# Mutating a nanobody against methylated-DNA–protein-cysteine methyltransferase

The target is methylated-DNA–protein-cysteine methyltransferase from Gammaproteobacteria.

Target sequence: MTQEEKVQAILLVVASIPSGKVCTYGKIAEMASLKGHARLVGTVMKKLPSGSRIPWFRVINSQGKISFPENSEKYQQQKSLLEQEGIVFKGTKIDLKVAMWQV

Starting nanobody, numbered sequentially: EVQLVESGGGLVQAGGSLRLFCAASGFTFSKSAMAWLRQAPGKRREWVATITIGGIELYADSVKDRFTISRDNAKNTVSLQMNSLKPEDTAIYFCARSVIDFSPGGVELKRYWGQGTQVTVSS

Structure prediction before any mutation:
């Protein structure tokens, strides 16, 4: 796969995550035929221009947590977007048994 | 102008097989990713499979190893071979053109889909 094909596959999987559900970096990579490329998923999400309509905020780490530092604006933005979709946090953690995209 | 016409749906017994077809027109087919989505009664439309411009096949876990997406750029068709069908596969299946629109103002997925074809899997 070329770099452009990898980016496209990642975006197509992330864009498919339904409202009110989340998915992990590693699972997205696996579904994009990029097993082991969880960091590339993170890079693609971080490089999305402001105003993008790809649901980057539905992507979380394997511990069920937002990867941004808790005191950052990005953390608060992502948490707010998820809460608007009905995602419930217990402290910093999302209950993946309820919120994980079961494809 | 974009037209996507699904066919091949029907009633099938659990464990059976069915092949869906989608005829596409009104766009440069070879330059679009194509997808199948489905909507079961009372549920949201959910993603099933995507075939990229380069022919990479992506699947939802629920259908992986049972369903095969394929495309024929010469005939402007995409198909979905469905094996080992289960009652929970019962849904309207939609063929979709999926376009990632890259711009400095933002990246967006645009989807265009047809009217769908009904698949009913009896127990």
């Amino acid at each position: 796969m070329t770099q452009e094909e990898k980016v496209q596959a990642i975006l197509l999987v992330v864009a498919s995550i339904p409202s009110g559900k989340v998915c992990t970096y590693g699972k997205i990579a696996e579904m994009a035929s990029l097993k082991g490329h969880a960091r590339l998923v993170g890079t693609v999400m971080k490089k999305l221009p402001s105003g993008s309509r790809i649901p980057w905020f539905r992507v979380i780490n394997s511990q069920g947590k937002i990867s941004f530092p808790e005191n950052s604006e990005k953390y608060q933005q992502q948490k707010s977007l998820l809460e608007q979709e009905g995602i419930v946090f217990k402290g910093t953690k999302i209950d993946l048994k309820v919120a994980m995209w079961q494809v | 102008e974009v037209q996507l016409v699904e066919s091949g749906g029907g009633l099938v017994q659990a464990g059976g097989s069915l092949r869906l077809f989608c005829a596409a027109s009104g766009f440069t087919f070879s330059k679009s990713a194509m997808a199948w989505l489905r909507q079961a009664p009372g549920k949201r439309r959910e993603w099933v499979a995507t075939i990229t411009i380069g022919g990479i096949e992506l699947y939802a876990d629920s259908v992986k190893d049972r369903f095969t997406i394929s495309r024929d750029n010469a005939k402007n068709t995409v198909s979905l071979q469905m094996n080992s069908l289960k009652p929970e596969d019962t849904a309207i299946y939609f063929c979709a053109r999926s376009v990632i629109d890259f711009s400095p103002g933002g990246v967006e997925l645009k989807r265009y889909w047809g009217q769908g074809t009904q698949v009913t899997v009896s127990s």

All structures and binding effects here are computed predictions, not measurements.

## Trial 1: Gly54→Lys/Ile56→Lys/Val99→Tyr

In the binder's CDR2, Gly54 grazes target Glu5 and Ile56 rests on target Met1; Val99 in CDR3 has no steady partner. Do these mutations favour binding or disfavour it?

Result: They favour predicted binding, and the variant becomes the current lead. Lys54 lies against target Met1 and Ser33, Lys56 meets target Met31, and Tyr99 brushes target Gln8. Binder Leu58 and Ile100 also gain contacts. Lysine's reach may help, though no mutation is isolated.

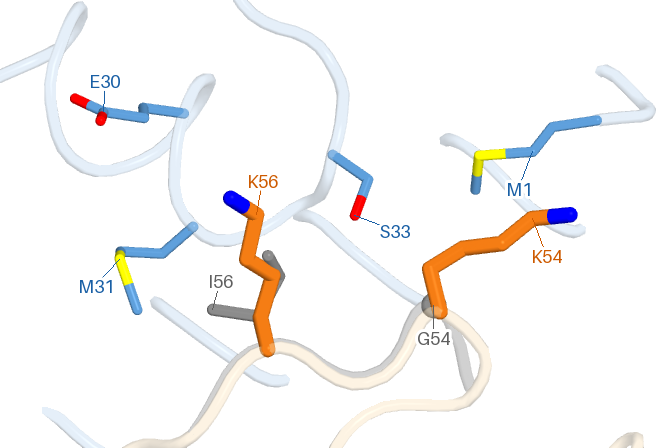
Ile56→Lys/Gly54→Lys near target Met1, Met31 and Ser33, with old side chains gray, new ones orange and target residues blue. The close-ups each come from a single predicted structure, whose polar contacts are dashed; the discussion ignores those that don't recur across predictions.

## Trial 2: Glu57→Ile/Tyr99→Thr/Ile100→Tyr

Glu57 and Tyr99 skim target Met31 and Gln8, respectively. Ile100 nestles against target Gln8, Leu11 and Leu12, with a backbone hydrogen bond to that glutamine. What would these mutations do to binding?

Result: It would probably weaken sharply. No reliable pose emerges. Tyrosine may be too bulky for Ile100's place on the target helix.

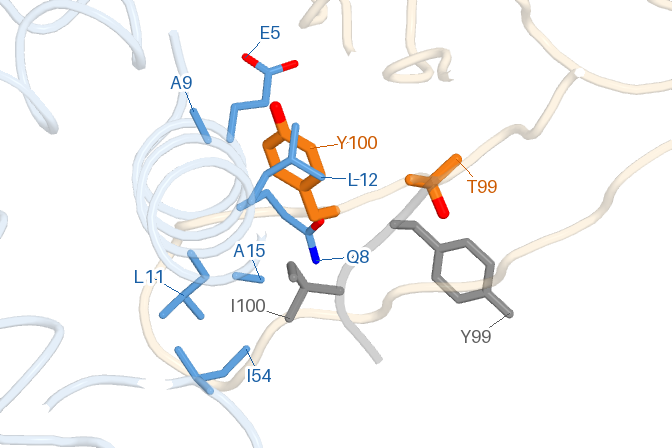
Ile100→Tyr/Tyr99→Thr overlaid on the earlier pose, near target Gln8, Leu11 and Leu12.

## Trial 3: Lys56→Ile/Ile100→Pro/Val107→Leu

Lys56 touches target Met31, and Ile100 holds the helix at target Gln8. Val107 contacts target Leu48, Pro49 and Ile54, with backbone hydrogen bonds to target Ser52 and Arg53. Would this variant be a poorer binder?

Result: Yes, a far poorer one is predicted, with no dependable pose. Proline lacks an amide hydrogen and could distort CDR3, but either other mutation may contribute.

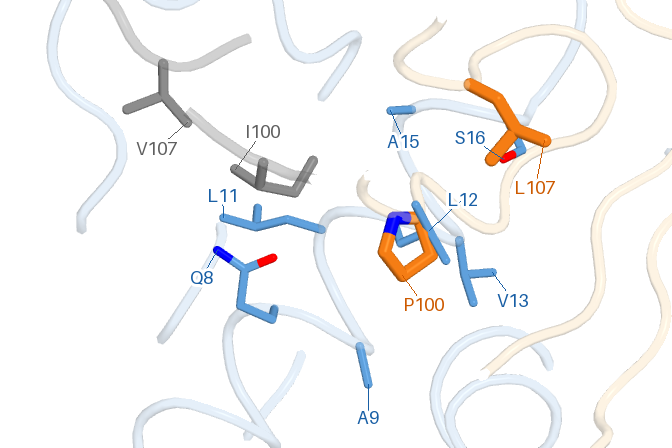
Val107→Leu/Ile100→Pro overlaid on the earlier pose, near target Gln8, Leu11 and Leu12.

## Trial 4: Val107→Leu

Val107 sits against the target loop spanning Leu48 to Ile54. If the budget covers only improvements, does leucine alone qualify?

Result: It doesn't; predicted binding falls steeply. Leu107 trades the loop contacts and hydrogen bonds for target Leu11, which binder Phe102 stops touching. The extra carbon seems to crowd this spot.

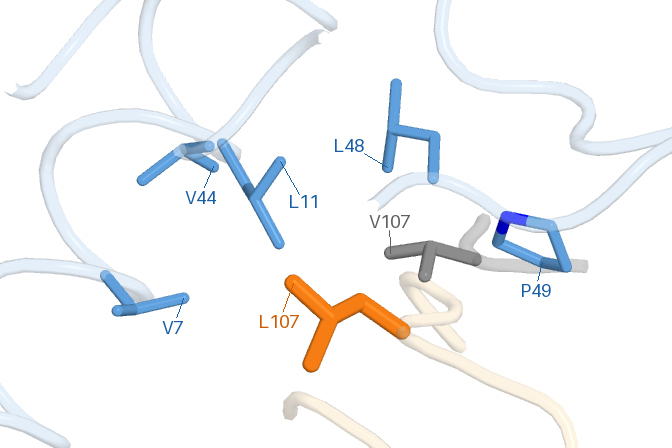
Val107→Leu near target Leu11, Leu48 and Pro49.

## Trial 5: Ala33→Leu/Glu57→Tyr/Gly106→Gln

Ala33 in CDR1 contacts target Leu12. Glu57 grazes target Met31, and Gly106 skims target Gly51 and Ser52. Is enlarging all three harmful or helpful?

Result: Very harmful, the model suggests. Leu33 still meets target Leu12, Tyr57 finds no steady partner, and Gln106 brushes target Pro49. Binder Trp47 and Leu58 lose target Ser16 and Val13, respectively, and Ile100 loses its hydrogen bond. Added bulk may pry the surfaces apart.

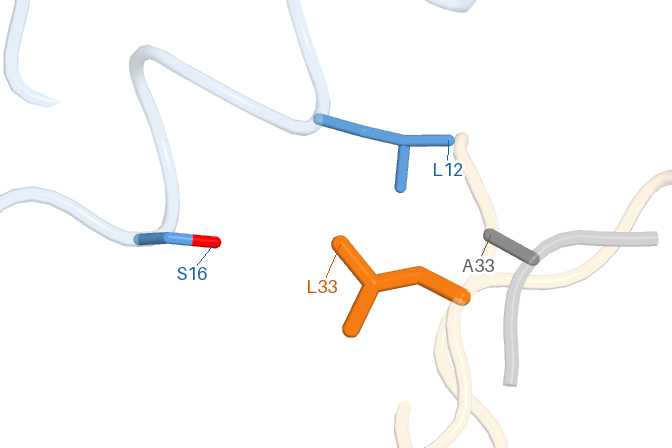
Ala33→Leu near target Leu12 and Ser16.

## Trial 6: Gly106→Asn/Leu109→Trp

Gly106 lightly touches target Gly51 and Ser52, while Leu109 rests on target Ala15. Does this pair favour binding or disfavour it?

Result: It strongly disfavours predicted binding, leaving the pose uncertain. Tryptophan may not fit against the helix, or CDR3 may need glycine's flexibility.

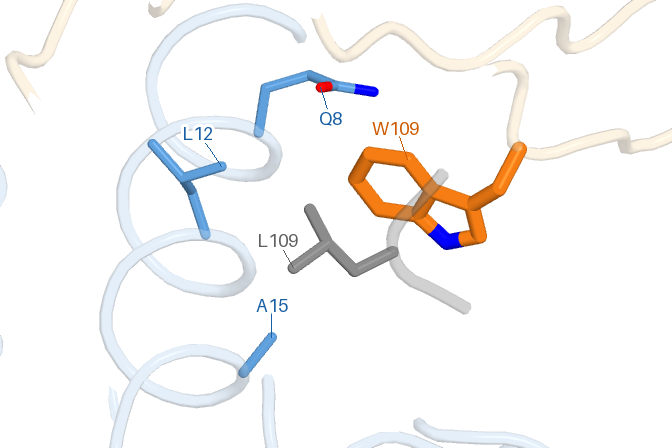
Leu109→Trp overlaid on the earlier pose, near target Gln8, Leu12 and Ala15.

## Trial 7: Tyr59→Phe/Ser98→Gln

Tyr59 only just reaches target Trp101, as Ser98 does target Leu12. Suppose both mutations are introduced. What happens to binding?

Result: It likely improves, and this becomes the current lead. Phe59 makes a backbone hydrogen bond to target Trp101, and Gln98 settles against target Leu12. Glutamine plausibly spans a gap that serine cannot, though either mutation could supply the gain.

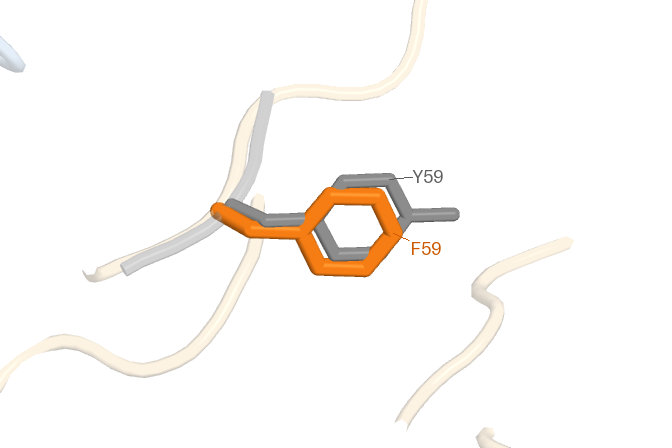
Close-up of Tyr59→Phe.

## Trial 8: Leu58→Tyr/Ile100→His

Leu58 sits among target Val13, Met31 and Trp101; Ile100 covers target Gln8, Leu11 and Leu12. Would these replacements make a poorer binder?

Result: Yes, much poorer by prediction, and no convincing pose is found. Both sites are largely hydrophobic and may reject rings bearing polar groups.

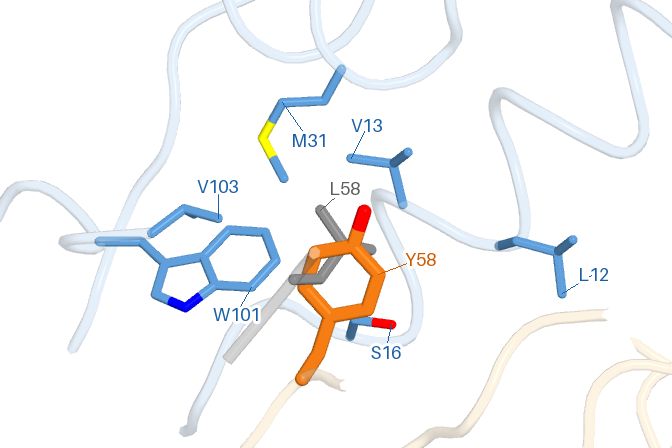
Leu58→Tyr near target Val13, Met31 and Trp101.

## Trial 9: Lys56→His/Tyr99→Asp/Ile100→Asn

Lys56 contacts target Met31, Tyr99 grazes target Gln8, and Ile100 lies across target Gln8, Leu11 and Leu12. Does this variant merit a budget reserved for improvements?

Result: It doesn't; computed binding drops greatly. The pose shifts, with His56 touching target Met1 and hydrogen-bonding to target Glu5. Asp99 has no stable contact, and Asn100 hardly reaches target Gln8. Lost hydrophobic packing probably outweighs the new bond.

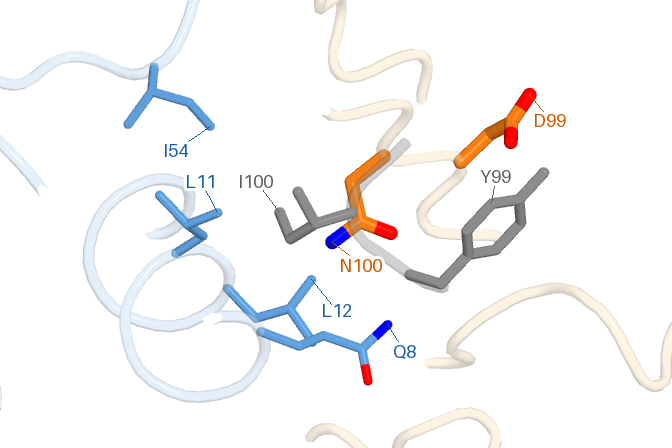
Ile100→Asn/Tyr99→Asp near target Gln8, Leu11 and Leu12.

## Trial 10: Val107→Ala

Val107 touches target Leu48, Pro49 and Ile54 while its backbone bonds to the same loop. Is trimming it harmful or helpful?

Result: Helpful, according to the prediction, so Ala107 joins the current lead. It gives up that packing but keeps the backbone hydrogen bonds to target Ser52 and Arg53. A smaller side chain may let the backbones pair more comfortably.

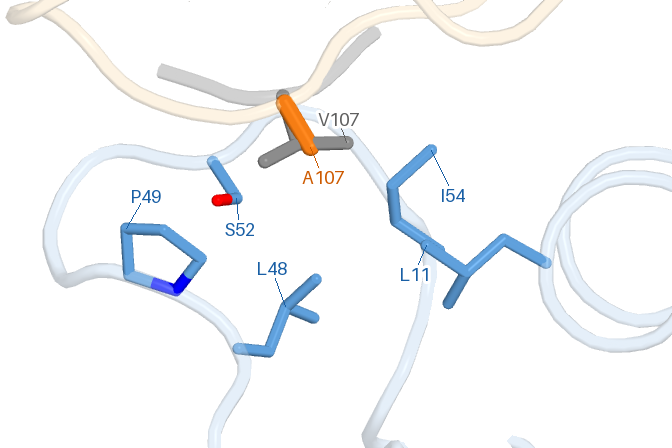
Val107→Ala near target Leu48, Pro49, Ser52 and Ile54.

## Trial 11: Ile53→Ser/Ala107→Leu/Glu108→Lys

Ile53 brushes target Met1, Ala107 bonds to target Ser52 and Arg53, and Glu108 leans on that arginine. Do these mutations favour binding or disfavour it?

Result: They heavily disfavour modelled binding. Ser53 has no lasting contact. Leu107 keeps both bonds and touches target Leu48 and Pro49, while Lys108 puts a positive charge against target Arg53. Repulsion is a plausible cause, alongside leucine's bulk.

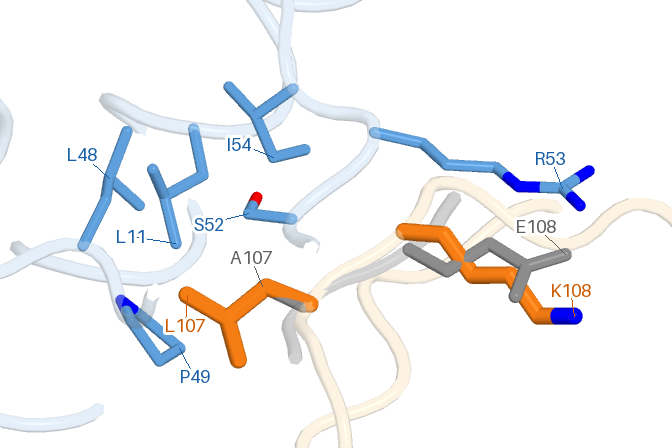
Ala107→Leu/Glu108→Lys near target Leu48, Pro49 and Arg53.

## Trial 12: Glu57→Pro

Glu57 makes only glancing contact with target Met31. Suppose proline replaces it. What happens to binding?

Result: Probably little change, and the current lead stays. Pro57 is just as marginal, and binder Lys64 gains a hydrogen bond to the backbone of target Gln102. The glutamate apparently contributes little.

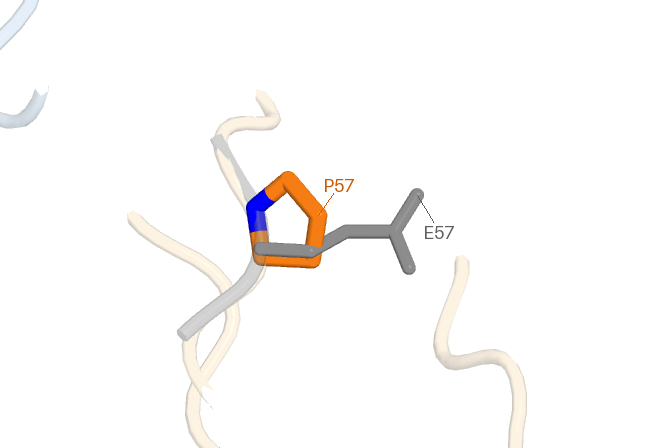
Close-up of Glu57→Pro.

## Trial 13: Lys56→Ile

Lys56 rests on target Met31. Would restoring the original isoleucine make a poorer binder?

Result: Yes, a poorer one is expected. Ile56 touches target Ser33 instead, while binder Lys54, Leu58 and Lys64 lose target Ser33, Trp101 and Gln102, respectively. Isoleucine seems to unsettle the surrounding packing.

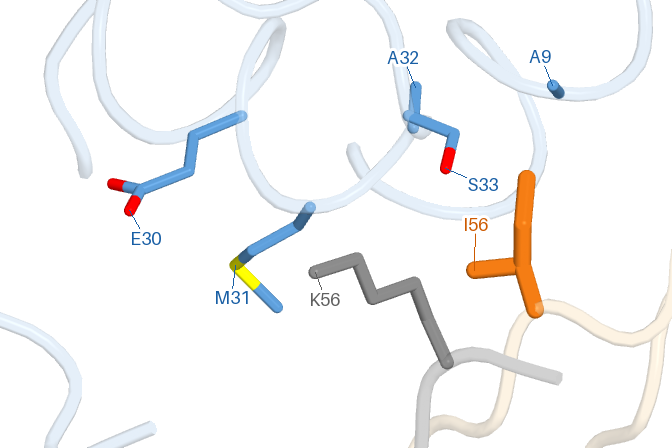
Lys56→Ile near target Met31 and Ser33.

## Trial 14: Lys56→Val

The current lead still has Lys56 against target Met31. With funds only for stronger binders, does valine qualify?

Result: It doesn't; predicted binding is flat, so lysine stays. Val56 keeps the contact with target Met31, suggesting that this packing matters more than the charge.

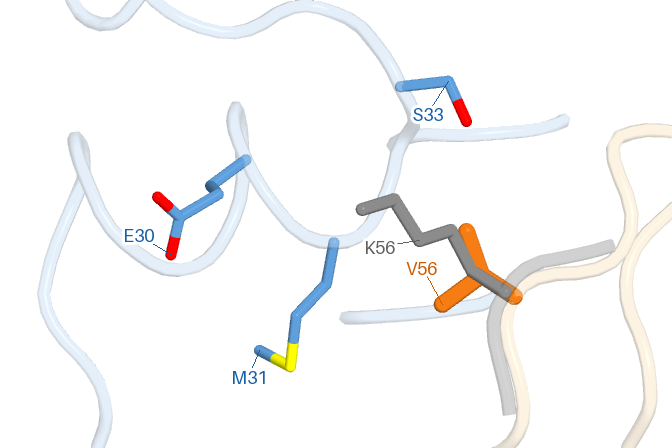
Lys56→Val near target Glu30, Met31 and Ser33.

## Trial 15: Ile100→Asn/Phe102→Tyr

Ile100 contacts target Gln8, Leu11 and Leu12, and Phe102 covers target Val7 and Leu11. Are these mutations harmful or helpful?

Result: Severely harmful in the model, which finds no trustworthy pose. Both add polar groups that are probably costly to bury against this hydrophobic helix face.

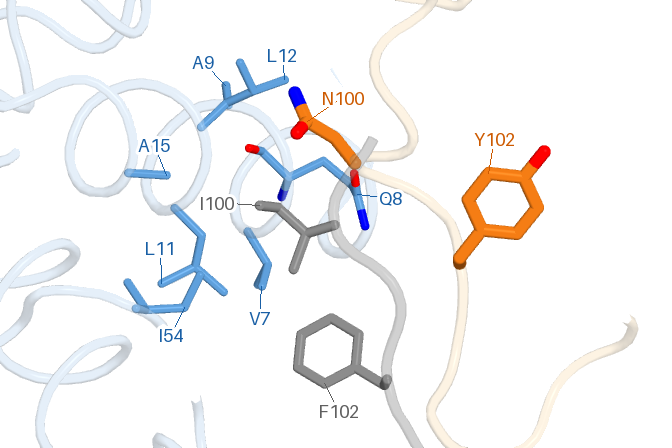
Ile100→Asn/Phe102→Tyr overlaid on the earlier pose, near target Val7, Leu11 and Leu12.

## Trial 16: Ala107→Met

Ala107 holds target Ser52 and Arg53 through its backbone. Does methionine favour binding or disfavour it?

Result: It greatly disfavours predicted binding. Met107 reaches target Leu11, Leu48 and Pro49 but loses the bond to target Arg53, and binder Phe102 leaves target Leu11. The longer side chain appears to displace more useful interactions.

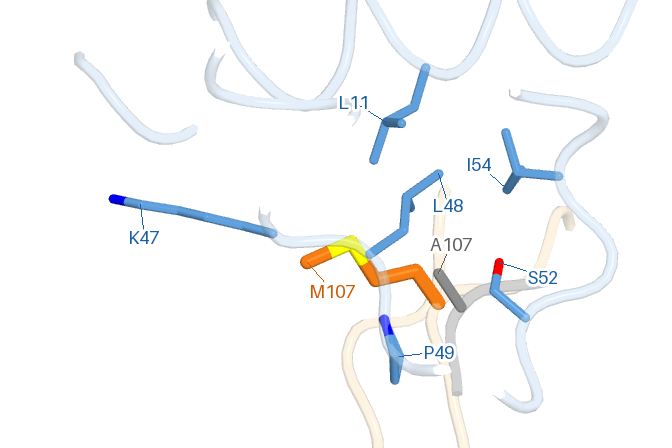
Ala107→Met near target Leu11, Leu48 and Pro49.

## Trial 17: Ile53→His/Gly106→Lys/Ala107→Trp

Ile53 grazes target Met1, Gly106 skims target Pro49 through Ser52, and Ala107 bonds to target Ser52 and Arg53. What would these mutations do to binding?

Result: It would probably weaken. His53 stays peripheral, and Lys106 meets target Gly51. Trp107 contacts target Leu11, Lys47, Leu48 and Pro49 but loses the bond to target Arg53, a likely cost. The contacts do not explain why this fares less badly than methionine alone.

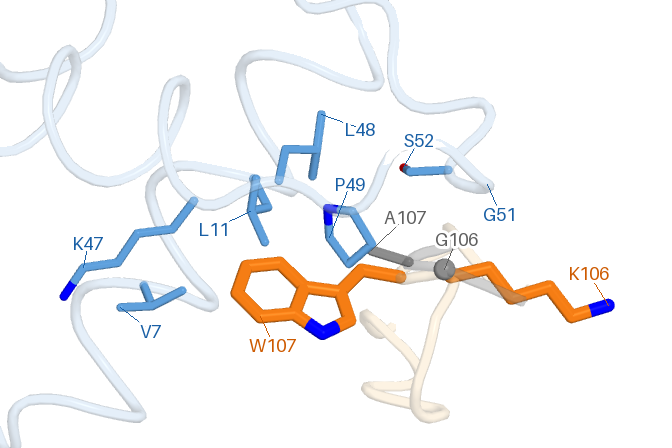
Ala107→Trp/Gly106→Lys near target Leu11, Lys47, Leu48, Pro49 and Gly51.

## What the target wants

The best design comes from trial 10 and carries Gly54→Lys/Ile56→Lys/Tyr59→Phe/Ser98→Gln/Val99→Tyr/Val107→Ala. Its interface is confidently modelled, and its predicted binding is far better than the starting nanobody's.

Final sequence: EVQLVESGGGLVQAGGSLRLFCAASGFTFSKSAMAWLRQAPGKRREWVATITIKGKELFADSVKDRFTISRDNAKNTVSLQMNSLKPEDTAIYFCARQYIDFSPGGAELKRYWGQGTQVTVSS

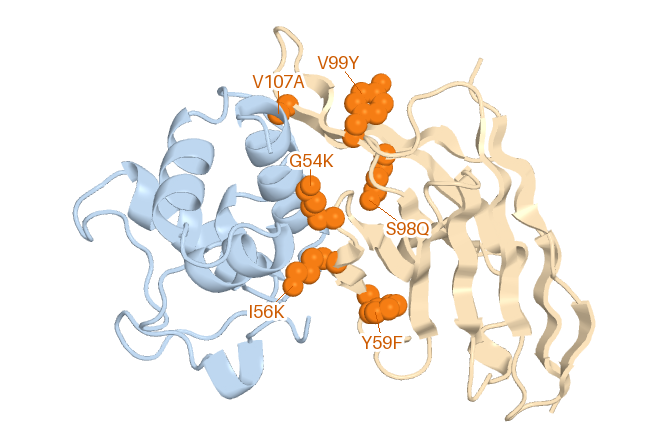
The final complex, with the target pale blue, the binder pale orange and mutated side chains as orange spheres.

The predictions favour hydrophobic cover for the target helix bearing Val7, Leu11, Leu12 and Ala15, supplied by binder Ile100, Phe102 and Leu109, with Ala33 and Gln98 alongside. They also favour binder Leu58 against target Val13, Met31 and Trp101, with framework Trp47 nearby. Variants putting polar or bulkier residues at binder positions 58, 100, 102 or 109 all fare badly, although each carries other mutations too.

At binder position 56, lysine and valine both keep target Met31 in contact and are preferred to isoleucine. At 107, the predictions favour alanine, whose backbone bonds to target Ser52 and Arg53, followed by glutamate at 108. They argue against bulk at 107, even when it adds contacts, and more tentatively against a positive charge beside target Arg53.